The target was glycine cleavage system protein H from Bacteroidota.

Target sequence: MIYYTTSHEWIHFQTIEATIGITSFRLAGVKQIKGIEFVRVYGFKKRREVLANIQFDNSRFQVRMPVDGNIISINDVDLLVSQNLLLTRPESEGWLVKILVSQPCPRTGLIPLEEYNSIIPLDQKGFPR

Starting binder sequence: MSEEERKIRLLKRKVERLERLVEETEDEEEKFFIARDAIRNSYKFVADPSYREKFERLMEELNSGEDVSPEEIIEKLRKIVEEILEAQ

Predicted structure:
């Protein structure tokens, strides 16, 4: 099951673990990722706590926890080895962290793909008009 | 330098950072996950089956919770990664 936030994080639940990244929509128009800073990683973070800062052009984007969870894995080596990985495959190999999901895990603020697609402009989904 | 060597150098830097982090961390559960992530990354980036077997044994030691601490596991892992890099 993959869910989304209105702040453009995705989360893929895989039983007691989940994988978190950012959507391709958030990266629309970005030409180069200048850096990824993971913030106080490994350990528990609350929903909406910043887990990473992504630097592109002259801007910075904060990635926030979609749910409460314990960060147990970080994709930093892959993202450094393949510098375009986040831009080309943000919703697959370009994931940012893996977590152990809290139990119980409130799904507050998570929306399914269909609802997420309804909040972004069609011409910004990466499909030609 | 080869793409393989570059990957192993980046892996070594991560393992070294995680080794320092584990020494600074007070929470034993966090130490466990730091060590586990280090082993999983090593397994992912190293193709040689003989080294992969060593990583599998380290994971078994870590998961067993016997008399081997996460700090000791990461130290053993760093030495294996250094050996791989020297063989490049």
């Amino acid at each position: 099951m993959i869910y989304y936030t209105t702040s453009h994080e995705w989360i893929h639940f895989q039983t007691i673990e989940a994988t978190i990244g950012i959507t391709s929509f958030r990266l629309a128009g970005v030409k180069q990722i200048k850096g990824i800073e993971f913030v106080r990683v490994y350990g528990f973070k609350k929903r909406r706590e910043v887990l990473a800062n992504i630097q592109f052009d002259n801007s910075r984007f904060q990635v926030r926890m979609p749910v409460d969870g314990n960060i147990i894995s970080i994709n930093d080596v892959d993202l450094l080895v393949s510098q375009n990985l986040l831009l080309t495959r943000p919703e697959s190999e370009g994931w940012l962290v893996k977590i152990l999901v809290s139990q119980p895990c409130p799904r507050t603020g998570l929306i399914p793909l269909e609802e997420y697609n309804s909040i972004i402009p069609l011409d910004q989904k990466g499909f030609p008009r | 330098m080869s793409e393989e060597e570059r990957k192993i150098r980046l892996l070594k830097r991560k393992v070294e950072r995680l080794e320092r982090l584990v020494e600074e961390t007070e929470d034993e559960e966090e130490k466990f996950f730091i060590a586990r992530d280090a082993i999983r990354n090593s397994y992912k980036f190293v193709a040689d089956p003989s080294y992969r077997e060593k990583f599998e044994r380290l994971m078994e030691e870590l998961n067993s919770g016997e008399d081997v601490s996460p700090e000791e596991i990461i130290e053993k892992l760093r030495k294996i990664v250094e050996e791989i890099l020297e063989a490049q």

Every structure and every effect on binding described here was predicted by computer, and none was measured at the bench.

The first mutant had methionine in place of Ile34 and phenylalanine in place of Asp37, both in the binder's second helix. Ile34 had rested against the target's Tyr42, while Asp37 had hydrogen-bonded to that tyrosine and to Ser73. This mutant scored far below the starting sequence and could not be placed reliably on the target. Phenylalanine cannot make aspartate's hydrogen bonds, a plausible cost, though either swap could have been responsible.

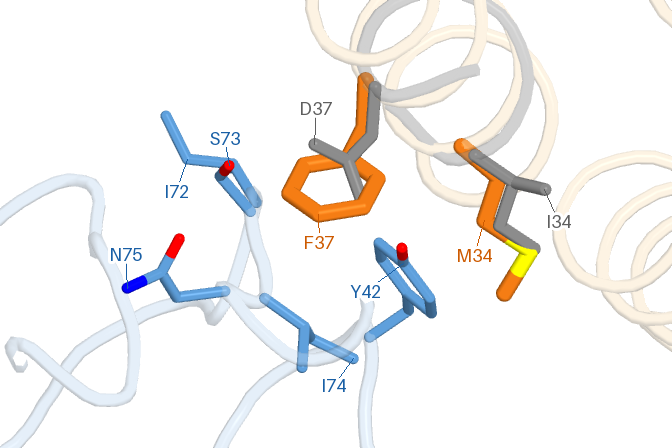
Phenylalanine in place of Asp37 and methionine in place of Ile34, overlaid on the earlier pose near target Tyr42 and Ser73, with old side chains gray, new ones orange and target residues blue. In every panel, a dashed line is a polar contact in that particular model; the text counts only contacts that most of the models share.

Farther along that helix came glycine in place of Phe45, whose ring had lain against the target's Val77 and Asp78. The swap was predicted to be very damaging, and no dependable complex emerged. Glycine offers no side chain to cover Val77 and tends to loosen helices, and both may have mattered.

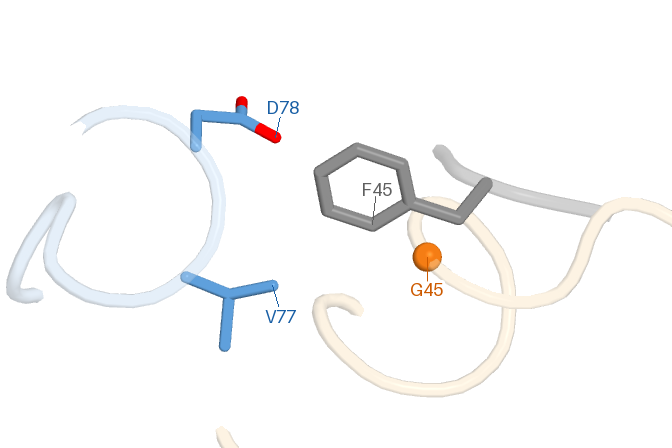
Glycine in place of Phe45, beside target Val77 and Asp78.

Next came valine in place of Lys14, lysine in place of Phe33 and valine in place of Phe45. From the first helix, Lys14 had made a salt bridge to the target's Asp76, hydrogen-bonded to the Ile74 backbone and touched Val77. Phe33 had covered target Ile72 and Leu100, and Phe45 had met Val77 and Asp78. The combination scored far below the parent sequence, with no trustworthy pose. Giving up a charge pair and aromatic packing together was probably too much.

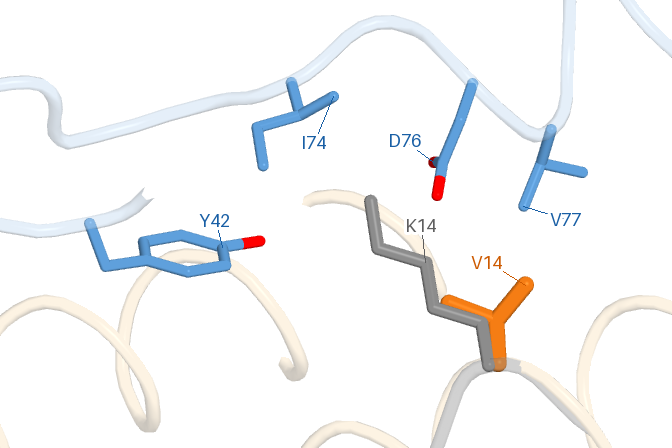
Valine in place of Lys14, overlaid on the earlier pose near target Ile74, Asp76 and Val77.

Another mutant carried lysine in place of Arg6, arginine in place of Glu30 and glutamate in place of Ile34. Arg6 had hydrogen-bonded to the target backbone at Leu80 and Val81. Glu30 had touched target Tyr42 and Gly43, and Ile34 had shared that tyrosine. These swaps were predicted to be strongly damaging, and the binder's position became uncertain. A charge replacing the greasy Ile34 beside an aromatic ring was one possible cause.

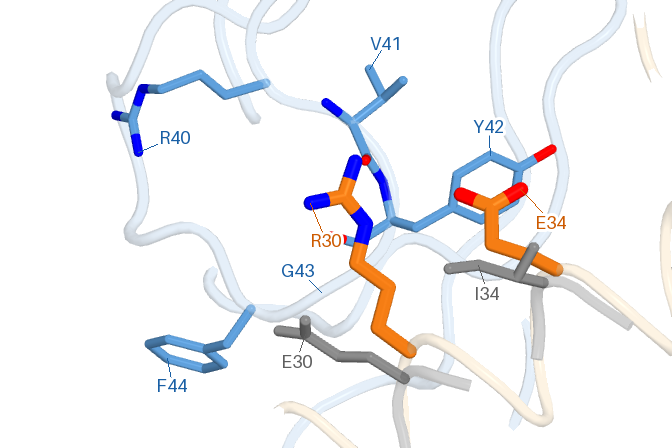
Arginine in place of Glu30 and glutamate in place of Ile34, overlaid on the earlier pose near target Tyr42 and Gly43.

Then came threonine in place of Ser2 and methionine in place of both Glu29 and Glu30. Ser2 had made no lasting contact, Glu29 had grazed the target's Asn70, and Glu30 had lain against Tyr42 and Gly43. The mutant scored far above the parent sequence and replaced it. Met29 reached target Leu100 and Met30 settled against Asn70 and Ile72, while Thr2 stayed free. Binder Arg6 lost its backbone hydrogen bonds, and Leu10 left target Val81. Flexible, nonpolar methionines probably suited this hydrophobic strand surface better than carboxylates, although neither was tested alone.

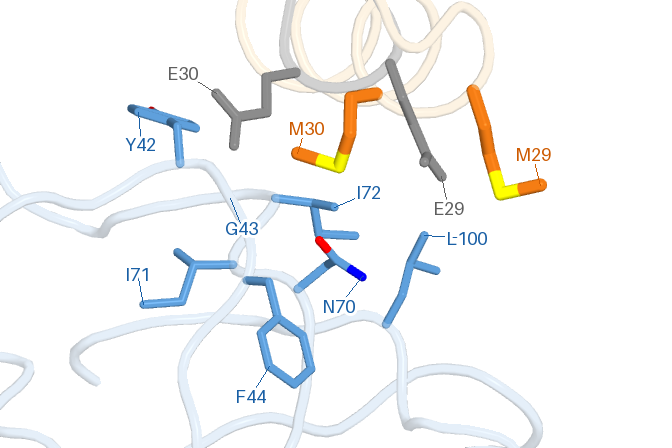
Methionine in place of Glu29 and Glu30, near target Asn70, Ile72 and Leu100.

On this new parent, the first helix received aspartate in place of Leu10, which now leaned on the target's Leu80. The prediction was that this was damaging. Asp10 found no steady partner and the binder shifted. Its Lys14 gained a salt bridge to target Asp78 but lost Ile74 and Val77, and its Arg17 lost the bridge to Asp76. A short, charged side chain was apparently a poor match for the nonpolar face of the target's helix.

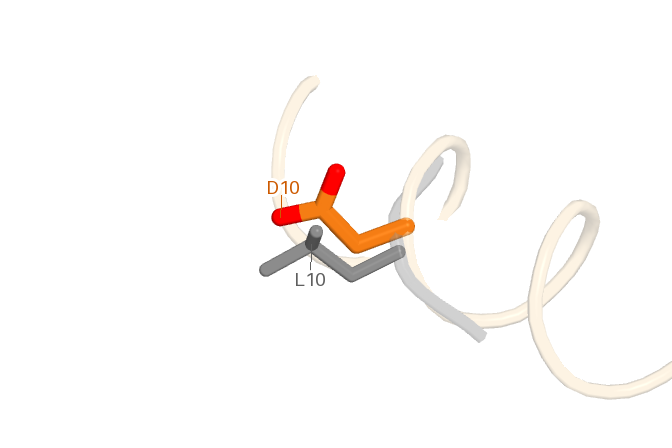
Aspartate in place of Leu10, with the old binder overlaid on the new pose and no target residue near enough to draw.

The next mutant had glutamine in place of Glu3, phenylalanine in place of Leu18 and leucine in place of Phe33. Glu3 had no regular partner, Leu18 had touched the target's Tyr42, and Phe33 had covered Ile72 and Leu100. It scored far below the parent sequence and gave no reliable binding arrangement. Crowding at 18 or thinner coverage at 33 might explain that.

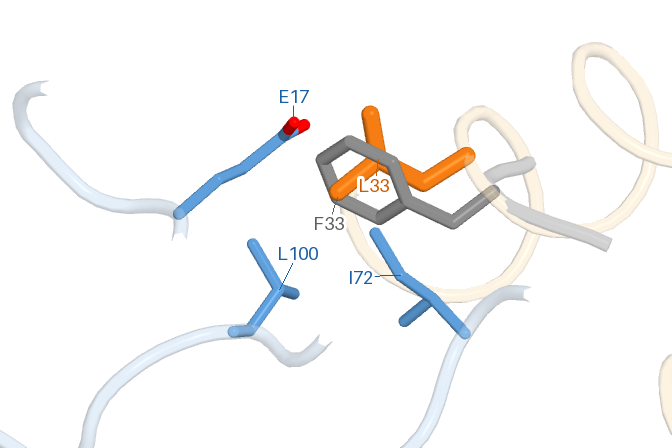
Leucine in place of Phe33, near target Glu17, Ile72 and Leu100.

Aspartate in place of Arg6 was then combined with lysine in place of Met30 and glycine in place of Asp37. Arg6 had only brushed the target's Leu80 and Val81, Met30 had lain on Asn70 and Ile72, and Asp37 had hydrogen-bonded to Tyr42 and Ser73. The set was predicted to be severely damaging, leaving the pose unresolved. Returning a charge to position 30 and deleting the Asp37 side chain were both reasonable suspects.

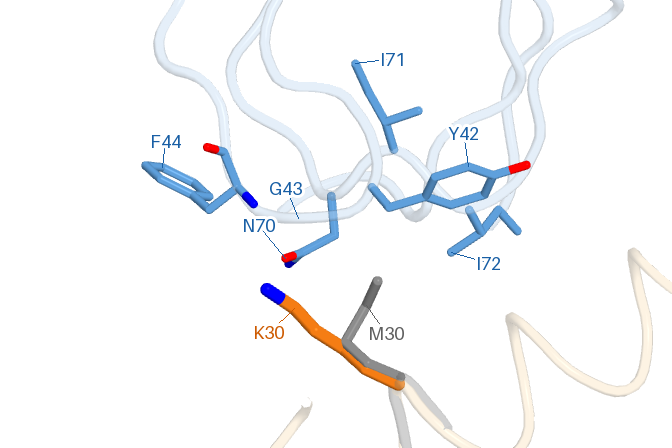
Lysine in place of Met30, overlaid on the earlier pose near target Tyr42, Asn70 and Ile72.

In the first helix came glutamine in place of Lys7 and alanine in place of Leu18. The old residues had touched the target's Val81 and Tyr42, respectively. This pair scored far below the parent sequence, again without a convincing complex. Both swaps shortened a side chain, so the helix may have lost support at both ends of its contact surface.

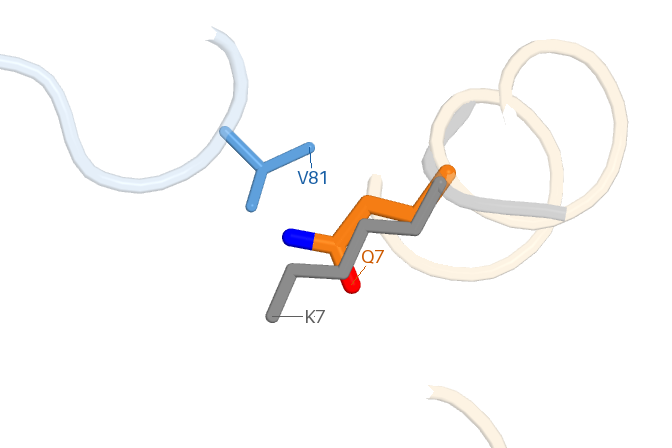
Glutamine in place of Lys7, overlaid on the earlier pose beside target Val81.

The following mutant had asparagine in place of Glu3, tyrosine in place of Arg17 and leucine in place of Lys44. Glu3 had been free, whereas Arg17 and Lys44 had formed salt bridges with the target's Asp76 and Asp78. Together the swaps were predicted to be damaging. None of the new residues held a contact, although binder Asp37 picked up packing against target Tyr42 and a hydrogen bond to the Ile74 backbone. Removing positive partners from the acidic patch was the likely cost.

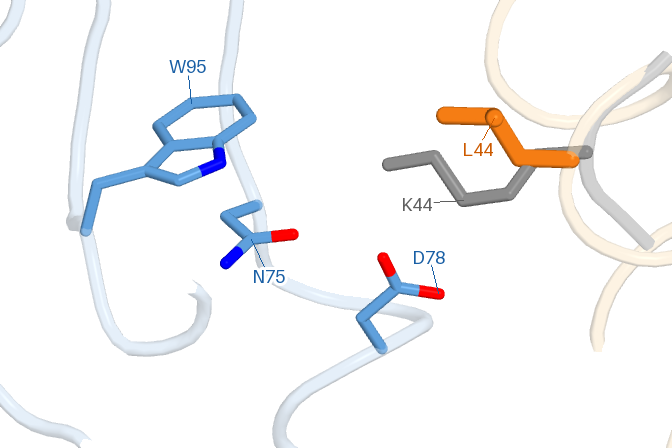
Leucine in place of Lys44, near target Asn75, Asp78 and Trp95.

Next was lysine in place of Phe45, the ring lying against the target's Val77 and Asp78. This mutant scored above the parent sequence and was carried forward. Lys45 still touched Val77 and took over the salt bridge to Asp78 from binder Lys44. Elsewhere, binder Asp37 paired with target Lys98, Arg40 paired with target Glu17, and Asn41 hydrogen-bonded to target Ser73. Lysine seemed to serve both neighbors, with a hydrocarbon stem for the valine and a charged tip for the aspartate.

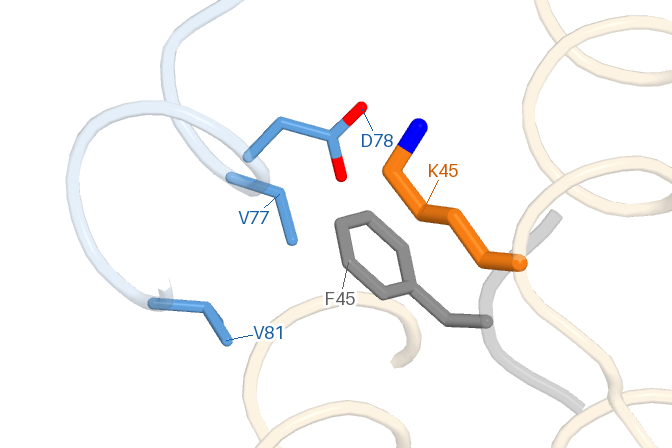
Lysine in place of Phe45, near target Val77, Asp78 and Val81.

That was followed by alanine in place of the binder's Ser42, which had no steady contact, and tyrosine in place of Lys45, the partner of target Val77 and Asp78. The pair was predicted to be advantageous and became part of the parent sequence. Tyr45 packed against both residues and hydrogen-bonded to the side chain and backbone of Asp78. Binder Met30 gained target Tyr42 and Gly43, while the recent salt bridges to target Lys98 and Glu17 disappeared. Tyrosine plausibly combined phenylalanine's packing with a polar tip, though Ala42, which stayed off the target, may have helped by steadying the helix.

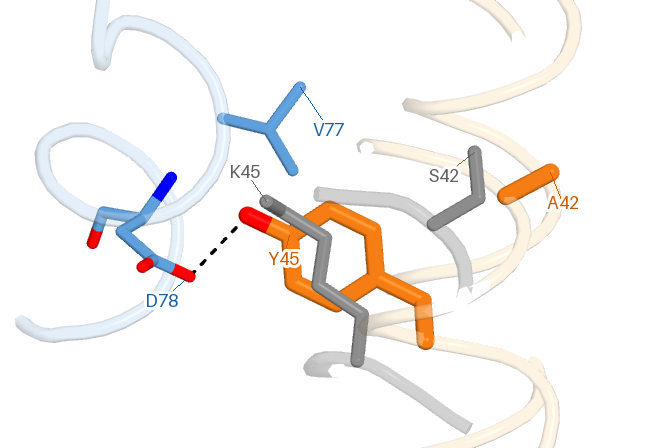
Tyrosine in place of Lys45 and alanine in place of Ser42, with target Val77 and Asp78.

Then came histidine in place of Lys14, which had engaged the target's Ile74 backbone, Asp76 and Val77. The mutant scored far below the parent sequence. His14 retained only the Val77 contact. Shorter and mostly uncharged, histidine presumably could supply neither the salt bridge nor the reach to the backbone.

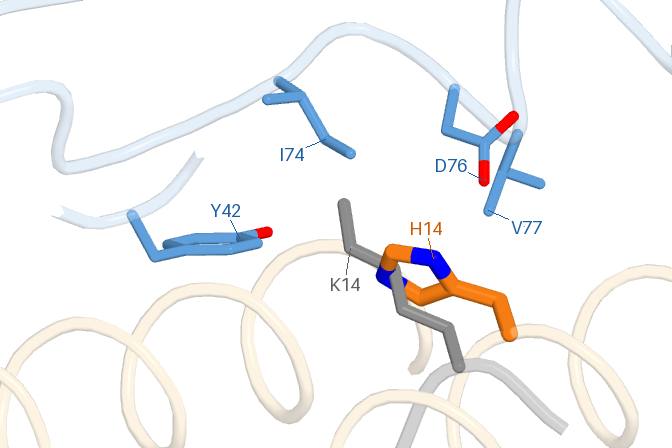
Histidine in place of Lys14, near target Ile74, Asp76 and Val77.

Another mutant combined glutamate in place of Leu18, tryptophan in place of Leu21 and tyrosine in place of Phe33. Both leucines had touched the target's Tyr42, and Phe33 had covered Ile72 and Leu100. The prediction was strongly damaging. Yet Glu18 hydrogen-bonded to Tyr42, Trp21 touched Tyr42 and Gly43, and Tyr33 added target Ile16 and Glu17 to the old contacts. Binder Met30 lost Tyr42 and Gly43, and Lys14 packed less against target Asp76. Added charge and bulk around Tyr42 may have disturbed a better fit.

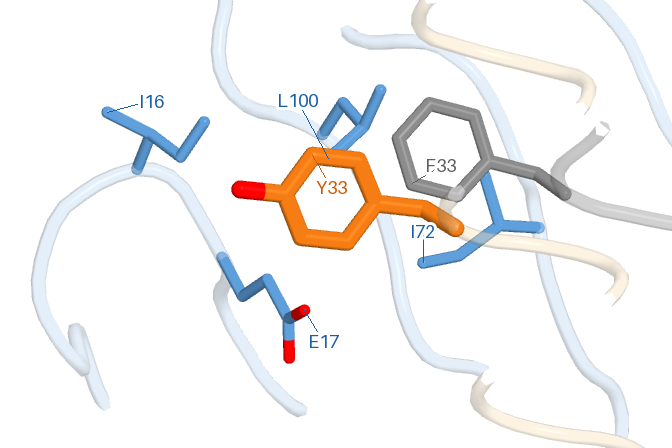
Tyrosine in place of Phe33, near target Ile16, Glu17, Ile72 and Leu100.

The next swap put arginine in place of Lys14, the residue spanning the target's Ile74, Asp76 and Val77. It scored below the parent sequence. Arg14 kept the salt bridge and the backbone hydrogen bond and added a hydrogen bond to target Tyr42, but it lost Val77. Positive charge seemed to explain why it fared better than histidine, while lysine's slimmer shape may have fitted best.

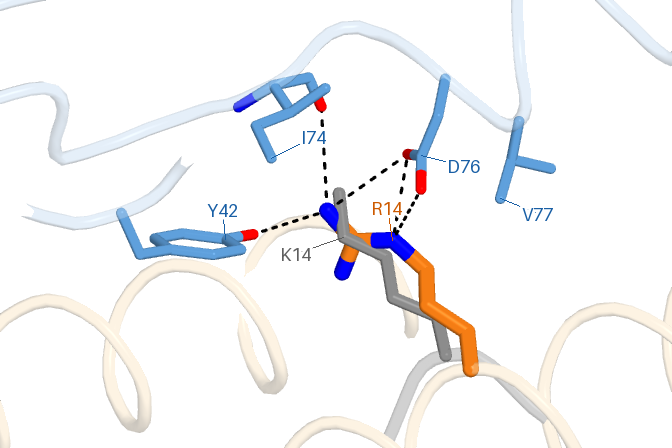
Arginine in place of Lys14, near target Tyr42, Ile74, Asp76 and Val77.

In the binder's fourth helix came lysine in place of Glu83, which had no lasting contact with the target. The swap was predicted to be tolerated, scoring about level with the parent sequence, and was not kept. Lys83 also stayed clear of the target, which probably explained why reversing the charge mattered so little.

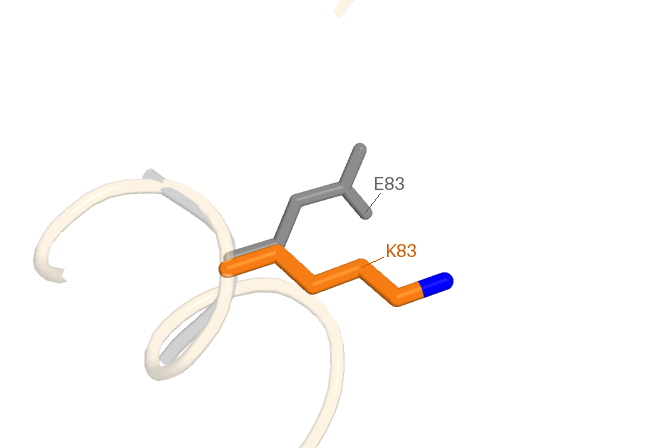
Lysine in place of Glu83, with no target residue near enough to draw.

The first helix then received phenylalanine in place of Lys7, tyrosine in place of Leu10 and lysine in place of Arg17. The old residues had met the target's Val81, Leu80 and Asp76, respectively. This mutant scored far below the parent sequence. Phe7 touched Val77 and Val81, and Tyr10 touched Val77 and Leu80 and hydrogen-bonded to Asp76. However, Lys17 made no salt bridge, binder Lys14 lost target Ile74 and Val77, and Tyr45 lost its bond to the Asp78 backbone. The rings may have gained their contacts at the expense of more valuable ones.

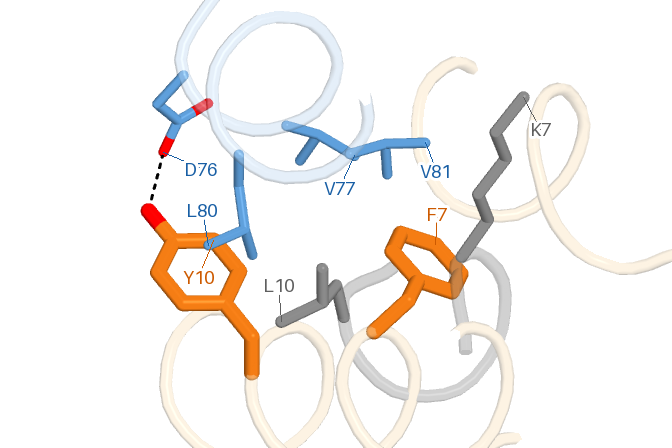
Tyrosine in place of Leu10 and phenylalanine in place of Lys7, near target Asp76, Val77, Leu80 and Val81.

Next came isoleucine in place of Leu10, valine in place of Leu11 and tyrosine in place of Phe33. Leu10 had touched the target's Leu80, Leu11 had no steady partner, and Phe33 had covered Ile72 and Leu100. The combination was predicted to be advantageous and was kept. Ile10 nestled against Val77, Leu80 and Val81, Val11 grazed Val77, and Tyr33 preserved the old ring's contacts. Binder Arg6 regained its hydrogen bond to the Val81 backbone and Lys14 added one to target Tyr42, though Tyr45 lost its bond to the Asp78 backbone. A snugger fit at 10 was a likely contributor, but no swap was isolated. Tyr33's presence here suggested that the earlier trouble had come from positions 18 or 21.

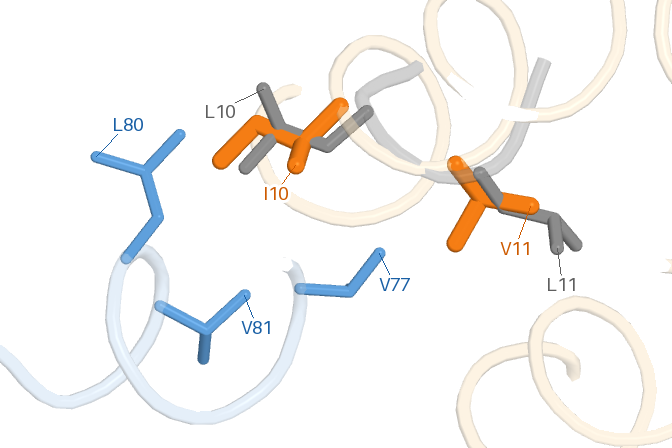
Isoleucine in place of Leu10 and valine in place of Leu11, near target Val77, Leu80 and Val81.

That mutant was the best design overall, scoring far above the start with a confidently predicted interface. It carried Thr2, Ile10, Val11, Met29, Met30, Tyr33, Ala42 and Tyr45.

Final binder sequence: MTEEERKIRIVKRKVERLERLVEETEDEMMKFYIARDAIRNAYKYVADPSYREKFERLMEELNSGEDVSPEEIIEKLRKIVEEILEAQ

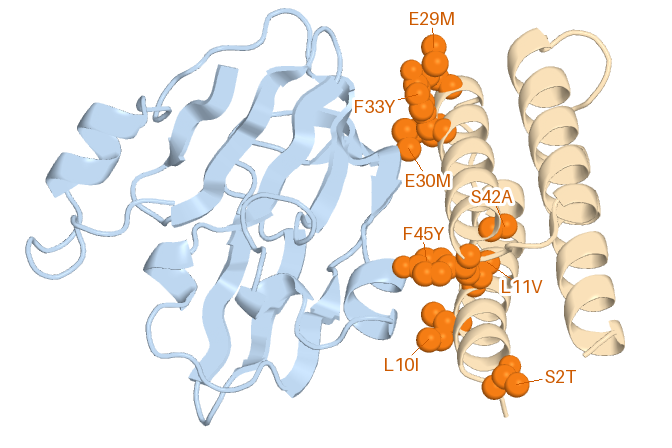
The whole final complex, with the target pale blue, the binder pale orange and side chains that differ from the start as orange spheres.

What did this target want? Against its acidic Asp76 and Asp78, the predictions favored positive side chains: lysine specifically at binder position 14, supported by Arg17 and Lys44. Against the target's Val77, Leu80 and Val81, they favored a compact hydrophobic residue such as isoleucine at 10. At 45 they favored a long side chain with a polar tip, able to cover Val77 and engage Asp78, with tyrosine in the best design.

Around the target's Tyr42, Ile72 and Leu100, the predictions favored nonpolar packing from Leu18, Leu21, Met30, Ile34 and an aromatic ring at 33, with Asp37 hydrogen-bonding to target Tyr42 and Ser73. The clearest things to avoid were aspartate at 10, histidine or arginine at 14, and glycine at 45. Less certainly, because those swaps came in groups, the predictions also disfavored charges at 18, 30, 33 and 34, and added rings in the first helix, even where they made new contacts.